User: The target is a bacterial helix-hairpin-helix domain-containing protein, possibly just one domain of it: MEPSNLLPDREKASDMPNVGKPATRALTAAGYVQLEQFTKLTEAEVLKLHGVGPKAIRIIREALAANGQSFAE
The starting binder is a nanobody: QVQLVESGGGLVQAGGSLRLSCAASGFTFSDHDMGWYRQAPGKQRELVAAILDDGEGFYADFVEGRFTISRGNAKNTVYLQMNSLSVEDTAVYYCATWEGDDDSSEPGYWGQGTQVTVSS

Computed backbone of the complex, before any changes:
Amino acid sequence: MEPSNLLPDREKASDMPNVGKPATRALTAAGYVQLEQFTKLTEAEVLKLHGVGPKAIRIIREALAANGQSFAE
Amino acid sequence: QVQLVESGGGLVQAGGSLRLSCAASGFTFSDHDMGWYRQAPGKQRELVAAILDDGEGFYADFVEGRFTISRGNAKNTVYLQMNSLSVEDTAVYYCATWEGDDDSSEPGYWGQGTQVTVSS
Repeated sequence: MEPSNLLPDREKASDMPNVGKPATRALTAAGYVQLEQFTKLTEAEVLKLHGVGPKAIRIIREALAANGQSFAE
Repeated sequence: QVQLVESGGGLVQAGGSLRLSCAASGFTFSDHDMGWYRQAPGKQRELVAAILDDGEGFYADFVEGRFTISRGNAKNTVYLQMNSLSVEDTAVYYCATWEGDDDSSEPGYWGQGTQVTVSS
């Protein structure tokens, strides 16, 4: 099977950590589906999203740090 | 049964301080993340601060360093120290705990709330 349209951002191997289904739905509905998008957001901005709790924020922070990245200031 | 009982609210002048407490019972307190939410008249309830079971705190951007969340596991109590209060902080403050059936992205239990009123 040859890849064709398999590389739109949503179909690439996701680098998002597992934050649970409610937080994933909330982030996806807000348009956040790739880990690097969070480098442009503060923790507080993401925490405002309904369905995103403090554990989801810590999980994303740790995933960013593993890539040498961080939330915005 | 899970119970969350807030105290420490009241009337305070702008620039003043209050310390809220939330006594928790009916669950293993040290295993749960805790939070403070607030609801002003005509507004939706919003997260103020959260503290994970390991003691790490998280804050809404409007807090701007003025509030500190902490927990005393020996007393099953979560605290919110509120300094430099302004009229915009007037709201009912609710204690909440995260527990989930399949994850813990939203609080599962809520207190009845304590009124904080900041006068200018």
Where do they meet?

Advisor: At target helices and loops spanning V19 to A23 and E43 to R61, numbering each chain sequentially rather than by an antibody scheme. Every structure and outcome here is computed, with no experimental confirmation.

Target P54 is surrounded by binder A50, L52 and F58 from CDR2 and W98 from CDR3. Salt bridges join binder D33 to target K55, binder D54 to target R58, and binder E56 to target R58 and R61. CDR3 also meets target G51 and G53, while framework residues L47 and D61 reach target A44, L47 and K48.

User: Trial 1 is E106G in CDR3, where the glutamate rests against target G51. What happens?

Advisor: It comes out behind the starting design in the prediction. G106 only grazes target G51, and binder S105 loses its hydrogen bond to that residue's backbone. The side chain at 106 may help hold CDR3 against the target loop.

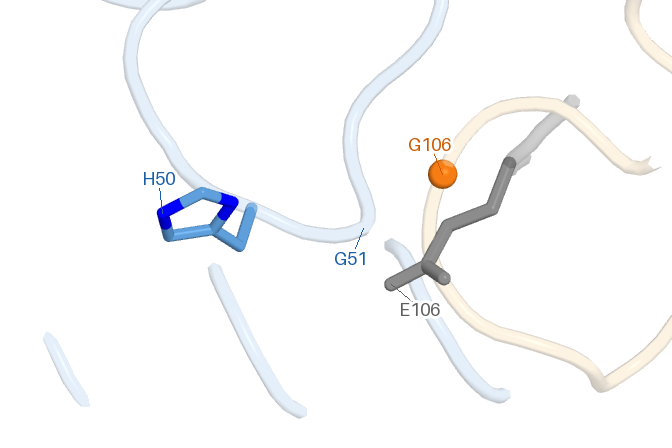
E106G beside target H50 and G51, with the old side chain gray, the new orange and target residues blue. Dashes in these pictures mark polar contacts in a single prediction; the description keeps to bonds found in a majority of the models.

User: Trial 2 combines D33S in CDR1, D54Q and E106Q. The aspartates pair with target K55 and R58 respectively, and E106 touches target G51.

Advisor: The modelled interaction gets much weaker, and the binder has no reliable placement. Removing acids opposite a positive patch is a plausible cause, though no single edit can be blamed.

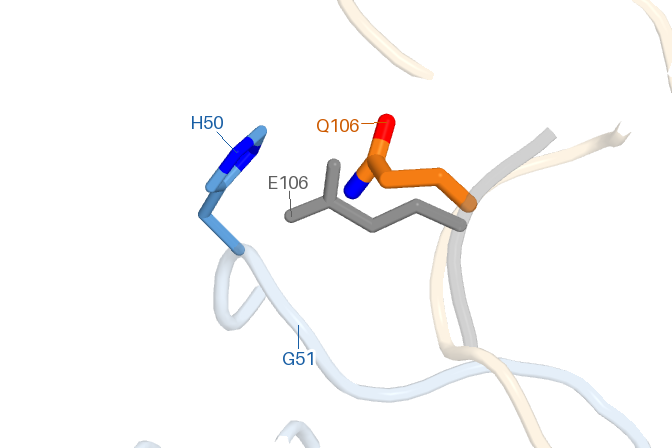
E106Q with target H50 and G51.

User: What about trial 3, W98Y? The tryptophan lies against target P54.

Advisor: This comes out ahead in the prediction, so W98Y is carried forward in the running best. Y98 still lies against target P54, as aromatic rings often do with proline. The smaller ring may fit more easily, but the contacts don't explain the gain.

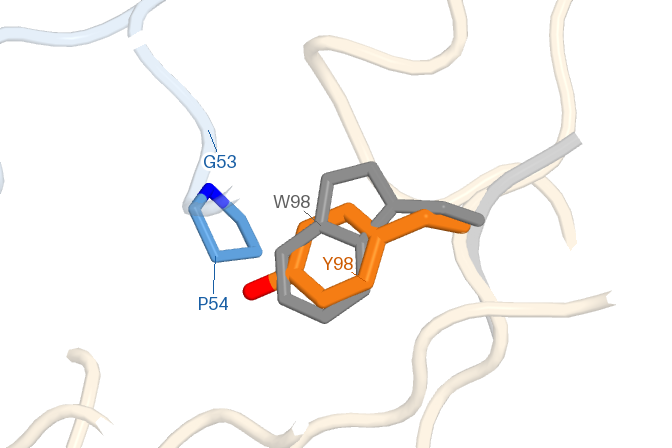
W98Y near target G53 and P54.

User: Trial 4 is L52Y in CDR2. The leucine nestles among target P54, K55 and R58.

Advisor: It falls far behind the running best in the prediction. Y52 touches target P54 and R58 and hydrogen-bonds to the proline's backbone, but binder D33 and D53 lose their salt bridges to target K55. Binder F58 also trades target R61 for target L47. The larger ring probably disturbs its neighbors more than a new hydrogen bond can repay.

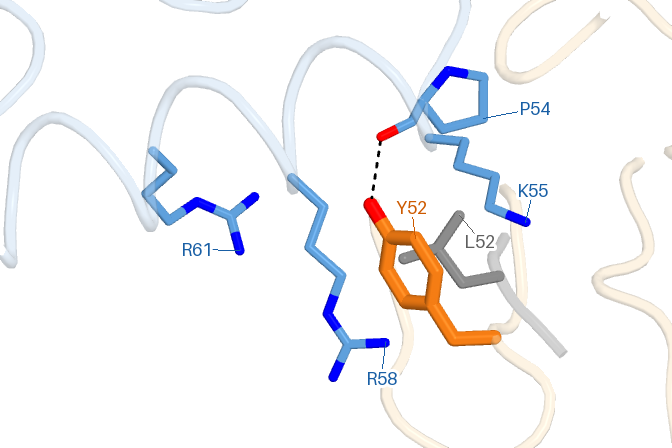
L52Y among target P54, K55, R58 and R61.

User: Trial 5 makes D33E, Y98D and D102I. D33 pairs with target K55, Y98 covers target P54, and D102 in CDR3 brushes target P22.

Advisor: The modelled interaction becomes far weaker, with no dependable binding position. Putting a charge against the proline could be costly, as could lengthening the acid at 33 or removing the one at 102.

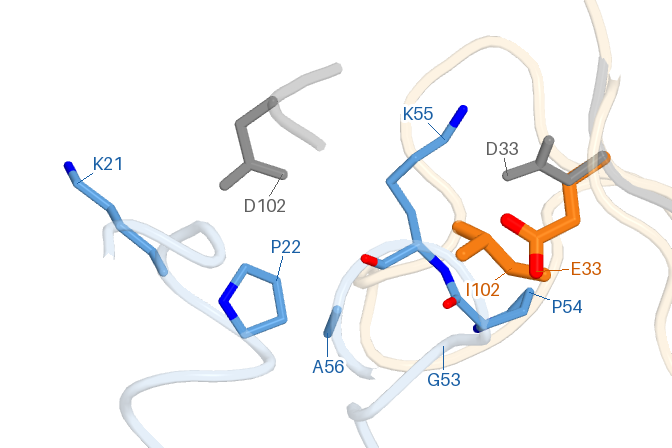
D102I and D33E laid onto the earlier design's pose, with target K21, P22 and G53 to A56.

User: And trial 6, S105E? This CDR3 serine hydrogen-bonds to the backbone of target G51.

Advisor: The prediction puts it behind. The hydrogen bond disappears, and E105 merely skims the target around V19, P22 and the G51 loop. A long, charged side chain seems to find no good partner there.

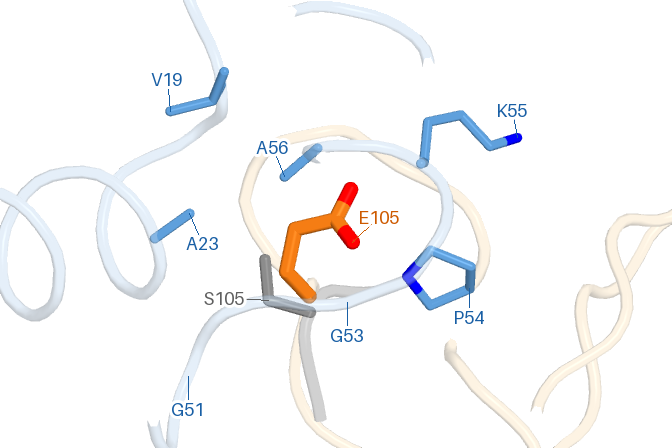
S105E with target residues including V19, G51 and K55.

User: Trial 7 is D33L alone, replacing an aspartate that forms a salt bridge with target K55.

Advisor: It comes out far behind in the prediction, and where the binder sits becomes uncertain. Leucine branches like aspartate but cannot pair with lysine, which suggests that this salt bridge helps anchor the complex.

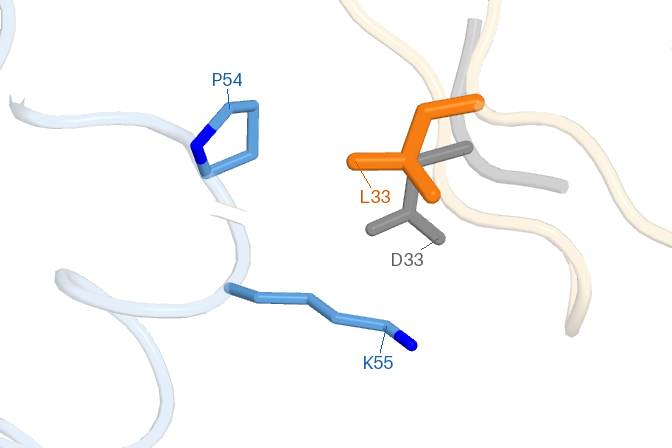
D33L beside target P54 and K55.

User: Trial 8 pairs F58V with D103R. F58 contacts target P54, I57 and R61, while D103 in CDR3 lightly touches target V19 and G20.

Advisor: The modelled interaction gets much weaker. V58 contacts target L47 and I57, and R103 meets target V19 and hydrogen-bonds to the backbone of target N18. Binder E56 loses its bridge to target R58, and binder D61 comes near the like-charged target E45. Valine may be too short to cover the proline, though the arginine could also contribute.

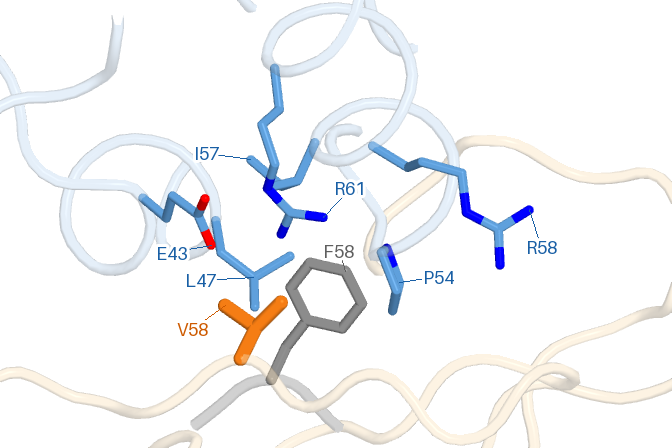
F58V with target residues including L47, P54, I57 and R61.

User: Trial 9 is D102W. The aspartate makes only glancing contact with target P22.

Advisor: This ends up far behind in the prediction. W102 finds no lasting contact with the target. The aspartate might matter for loop shape or overall charge, but the contacts alone don't account for so large a loss.

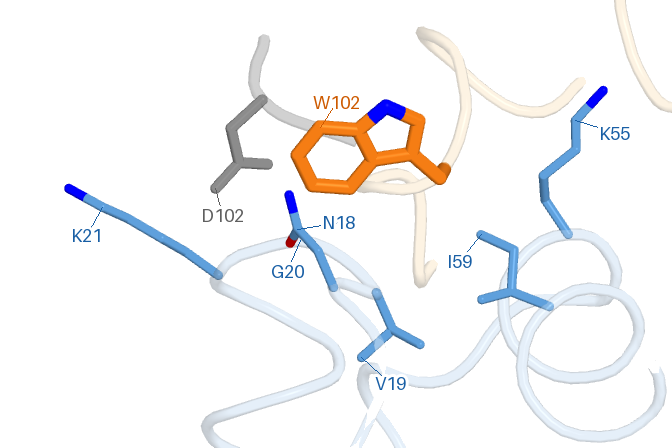
D102W, with the old binder laid onto the new pose, near target N18 to K21, K55 and I59.

User: In trial 10, the edits are D103I and S105F. D103 skims target V19 and G20, and S105 bonds to the backbone of target G51.

Advisor: A much weaker modelled interaction results. I103 settles against target V19, but F105 has no stable partner. The new nonpolar contact apparently cannot offset the lost hydrogen bond, lost charge or added bulk.

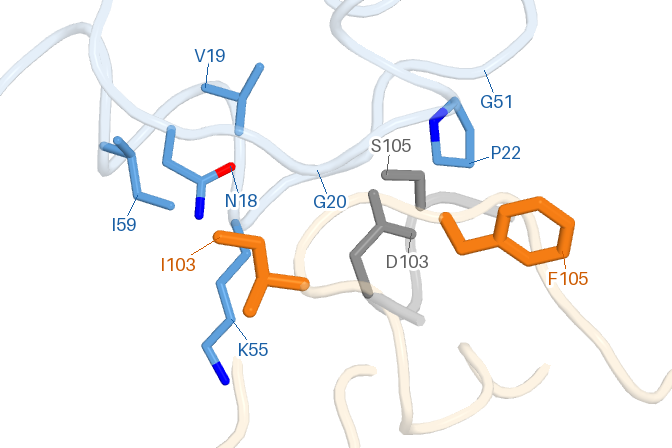
S105F and D103I with target residues including V19, G20 and G51.

User: How does trial 11, Y59H, fare? This CDR2 tyrosine just reaches target A44.

Advisor: Far behind in the prediction. H59 makes the same faint contact, so the interface offers no clear explanation. The tyrosine could be supporting the nanobody's own structure.

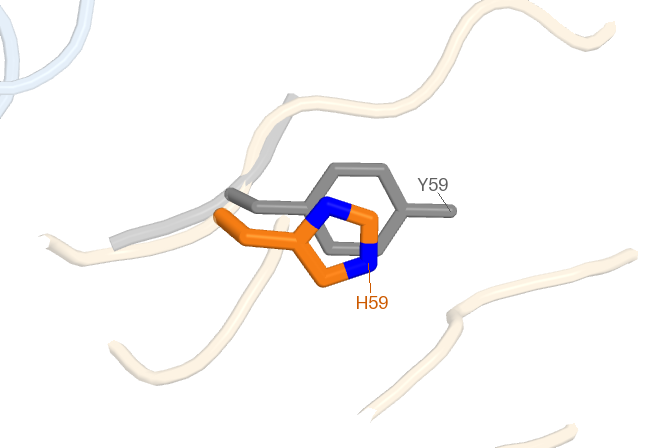
Y59H, with no target residue close enough to be drawn.

User: Trial 12 combines F58Y, Y98E and D102N. F58 lies against target P54, I57 and R61, Y98 against target P54, and D102 grazes target P22.

Advisor: The modelled interaction is far weaker, and the binder cannot be placed with confidence. As in trial 5, an acid replaces the ring beside the proline, a likely mismatch, but both trials also alter binder D102.

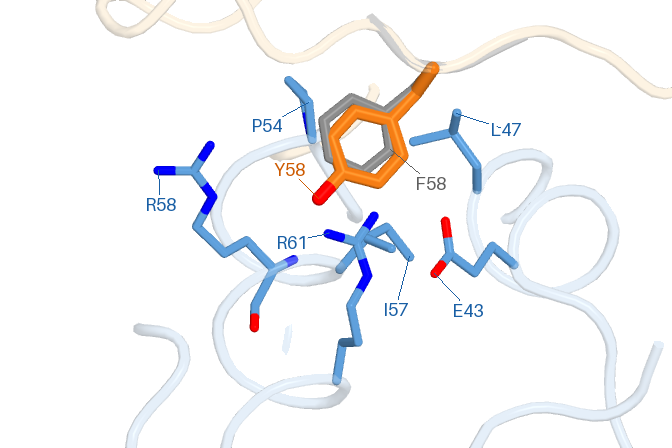
F58Y laid onto the earlier design's pose, with target residues including P54, I57 and R61.

User: Trial 13 edits the same residues, starting from the same contacts: F58I, Y98F and D102M.

Advisor: It also lands far behind in the prediction. F98 keeps target P54, and M102 reaches target V19 and I59. I58 touches target E43, L47 and I57 but leaves the proline. Target R58 gains a salt bridge with binder D53 and loses the one with binder E56, while binder L52 slips off target K55. This rearrangement around CDR2 may outweigh the added packing.

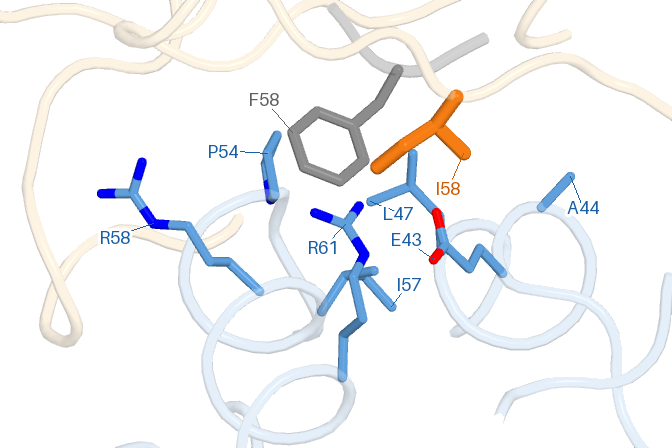
F58I with target residues including E43, L47, P54 and I57.

User: Trial 14 is D103M with E106T. In the running best, D103 brushes target V19 and G20, and E106 hydrogen-bonds to target H50.

Advisor: The modelled interaction weakens greatly. M103 rests on target V19 and I59, while T106 hardly reaches target H50. Losing the hydrogen bond, or the negative charges, may cost more than methionine supplies.

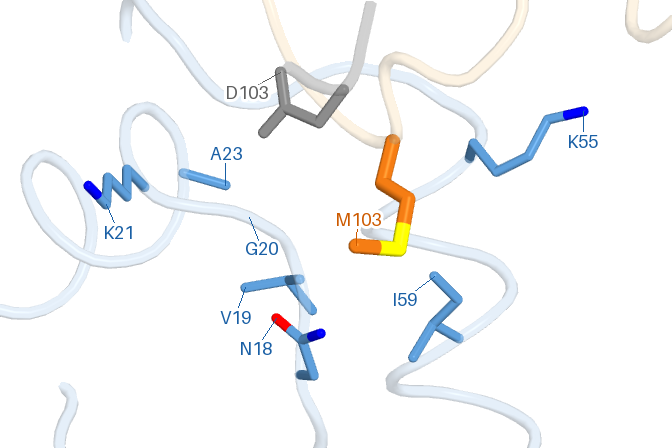
D103M with target residues including V19, G20 and I59.

User: Trial 15 is E56D in CDR2. The glutamate forms salt bridges with target R58 and R61.

Advisor: The prediction places it far behind, with no trustworthy docking arrangement. Aspartate keeps the charge but is one carbon shorter, so reach probably matters in pairing with these arginines.

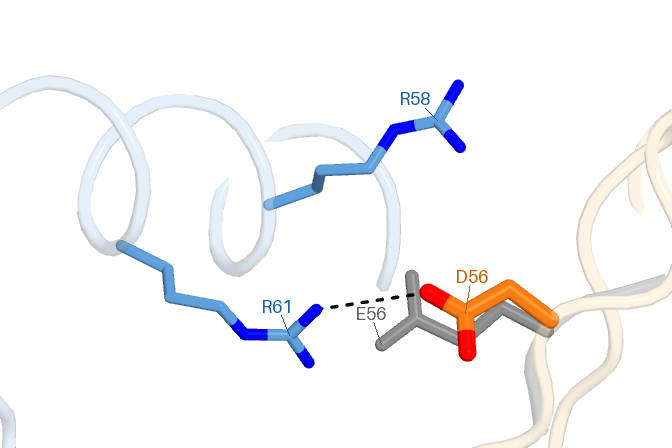
E56D beside target R58 and R61.

User: Trial 16 brings Y59M, Y98L and E106A. Y59 grazes target A44, Y98 covers target P54, and E106 bonds to target H50.

Advisor: The modelled interaction gets far weaker, leaving the binder's position unresolved. Leucine lacks a flat aromatic face and alanine's side chain cannot hydrogen-bond. Either could matter, as could losing Y59.

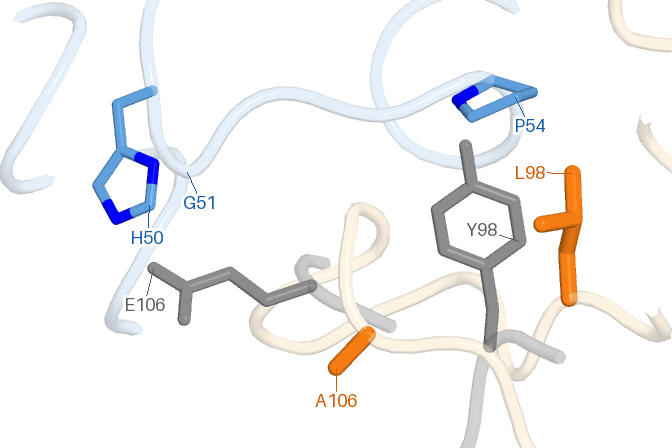
Y98L and E106A with target H50, G51 and P54.

User: What of trial 17, D33Y and D102V? D33 pairs with target K55, and D102 lightly contacts target P22.

Advisor: It comes out far behind in the prediction, without a convincing placement. Tyrosine cannot form the salt bridge, a likely cost, although single edits at both positions also fare poorly.

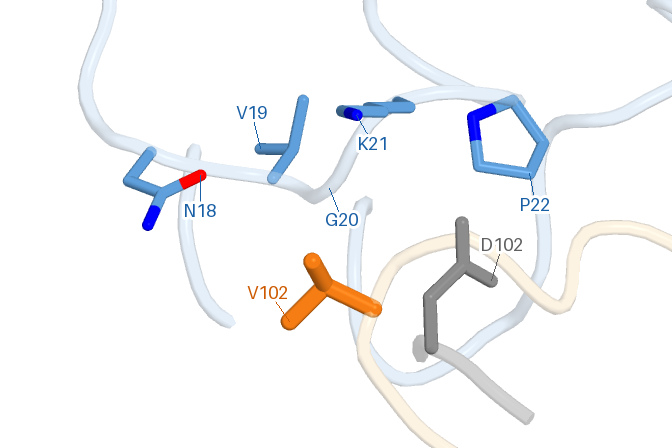
D102V laid onto the earlier design's pose, near target N18 to P22.

User: Trial 18 is S105G with E106D. S105 hydrogen-bonds to the backbone of target G51, and E106 to target H50.

Advisor: The modelled interaction gets stronger, and both edits join W98Y in the running best. D106 lies against target H50 and takes over the hydrogen bond to target G51. G105 only skims the surface, while binder S104 gains a backbone-to-backbone hydrogen bond with target G53. Glycine's flexibility and the shorter acid may let the loops fit together better, though their effects cannot be separated.

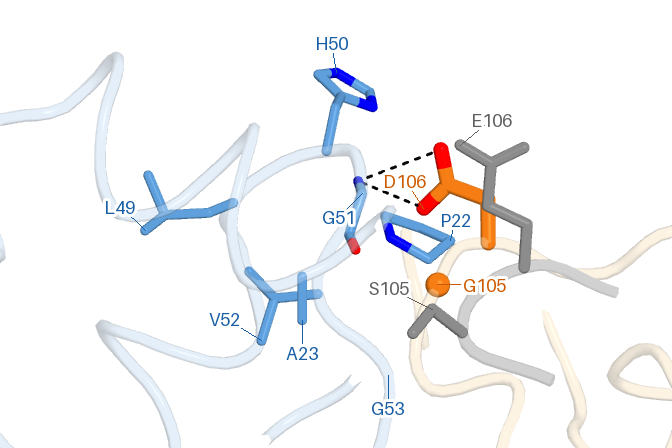
S105G and E106D with target P22, A23 and L49 to G53.

User: Trial 19 combines F58M, E99P and S104Q. F58 now touches target P54 and I57. In CDR3, E99 has no persistent target contact, while S104 rests on target A56 and hydrogen-bonds to the backbones of target V19 and G53.

Advisor: This comes out ahead in the prediction, and all three edits are kept. M58 holds target P54 and I57 and adds target L47. Q104 gives up the bond to target V19, keeps the one to target G53, and lies against target V19, K55, A56 and I59. Binder D33 also gains packing with target P54, and binder D103 with target P22.

Flexible methionine may preserve proline contact where valine and isoleucine do not, and glutamine may fill more space. P99 still has no regular partner but could stiffen CDR3. No edit can take the credit alone.

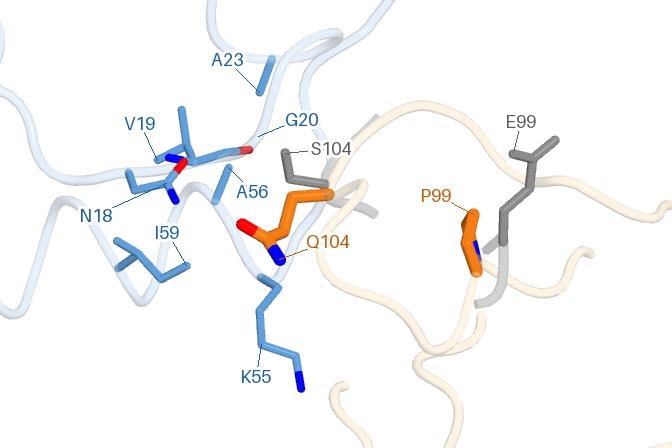
S104Q and E99P with target residues including V19, K55, A56 and I59.

User: Which design is best overall?

Advisor: The one from trial 19, carrying F58M, W98Y, E99P, S104Q, S105G and E106D. It comes out far ahead of the start in the prediction, with a confidently modelled interface.
Its sequence is: QVQLVESGGGLVQAGGSLRLSCAASGFTFSDHDMGWYRQAPGKQRELVAAILDDGEGMYADFVEGRFTISRGNAKNTVYLQMNSLSVEDTAVYYCATYPGDDDQGDPGYWGQGTQVTVSS

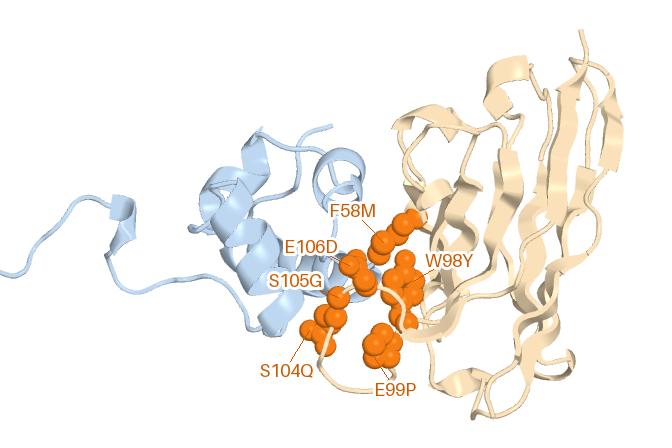
The final complex, with the target pale blue, the binder pale orange and side chains that differ from the start as orange spheres.

User: So what does this target want from a binder?

Advisor: The predictions favor snug packing around target P54, with acids facing the neighboring positive charges. On the binder, that means A50, L52, an aromatic ring at 98, preferably tyrosine, and a side chain at 58 that reaches both target P54 and I57, as methionine and phenylalanine do. Binder D33 and D53 pair with target K55, binder D54 with target R58, and binder E56 appears to need its full length to span target R58 and R61.

In CDR3, they favor hydrogen bonds to the backbone of target G51 and G53, supplied by binder D106 and Q104 with a small residue between them, although those edits only appear in combinations.

They disfavor removing the charge at binder position 33, shortening E56, or placing tyrosine at 52 or a large side chain at 105. Binder Y59 and D102 also seem best left alone despite their faint contacts. Extra nonpolar contact is no guarantee of a predicted gain when existing salt bridges or hydrogen bonds are lost along the way.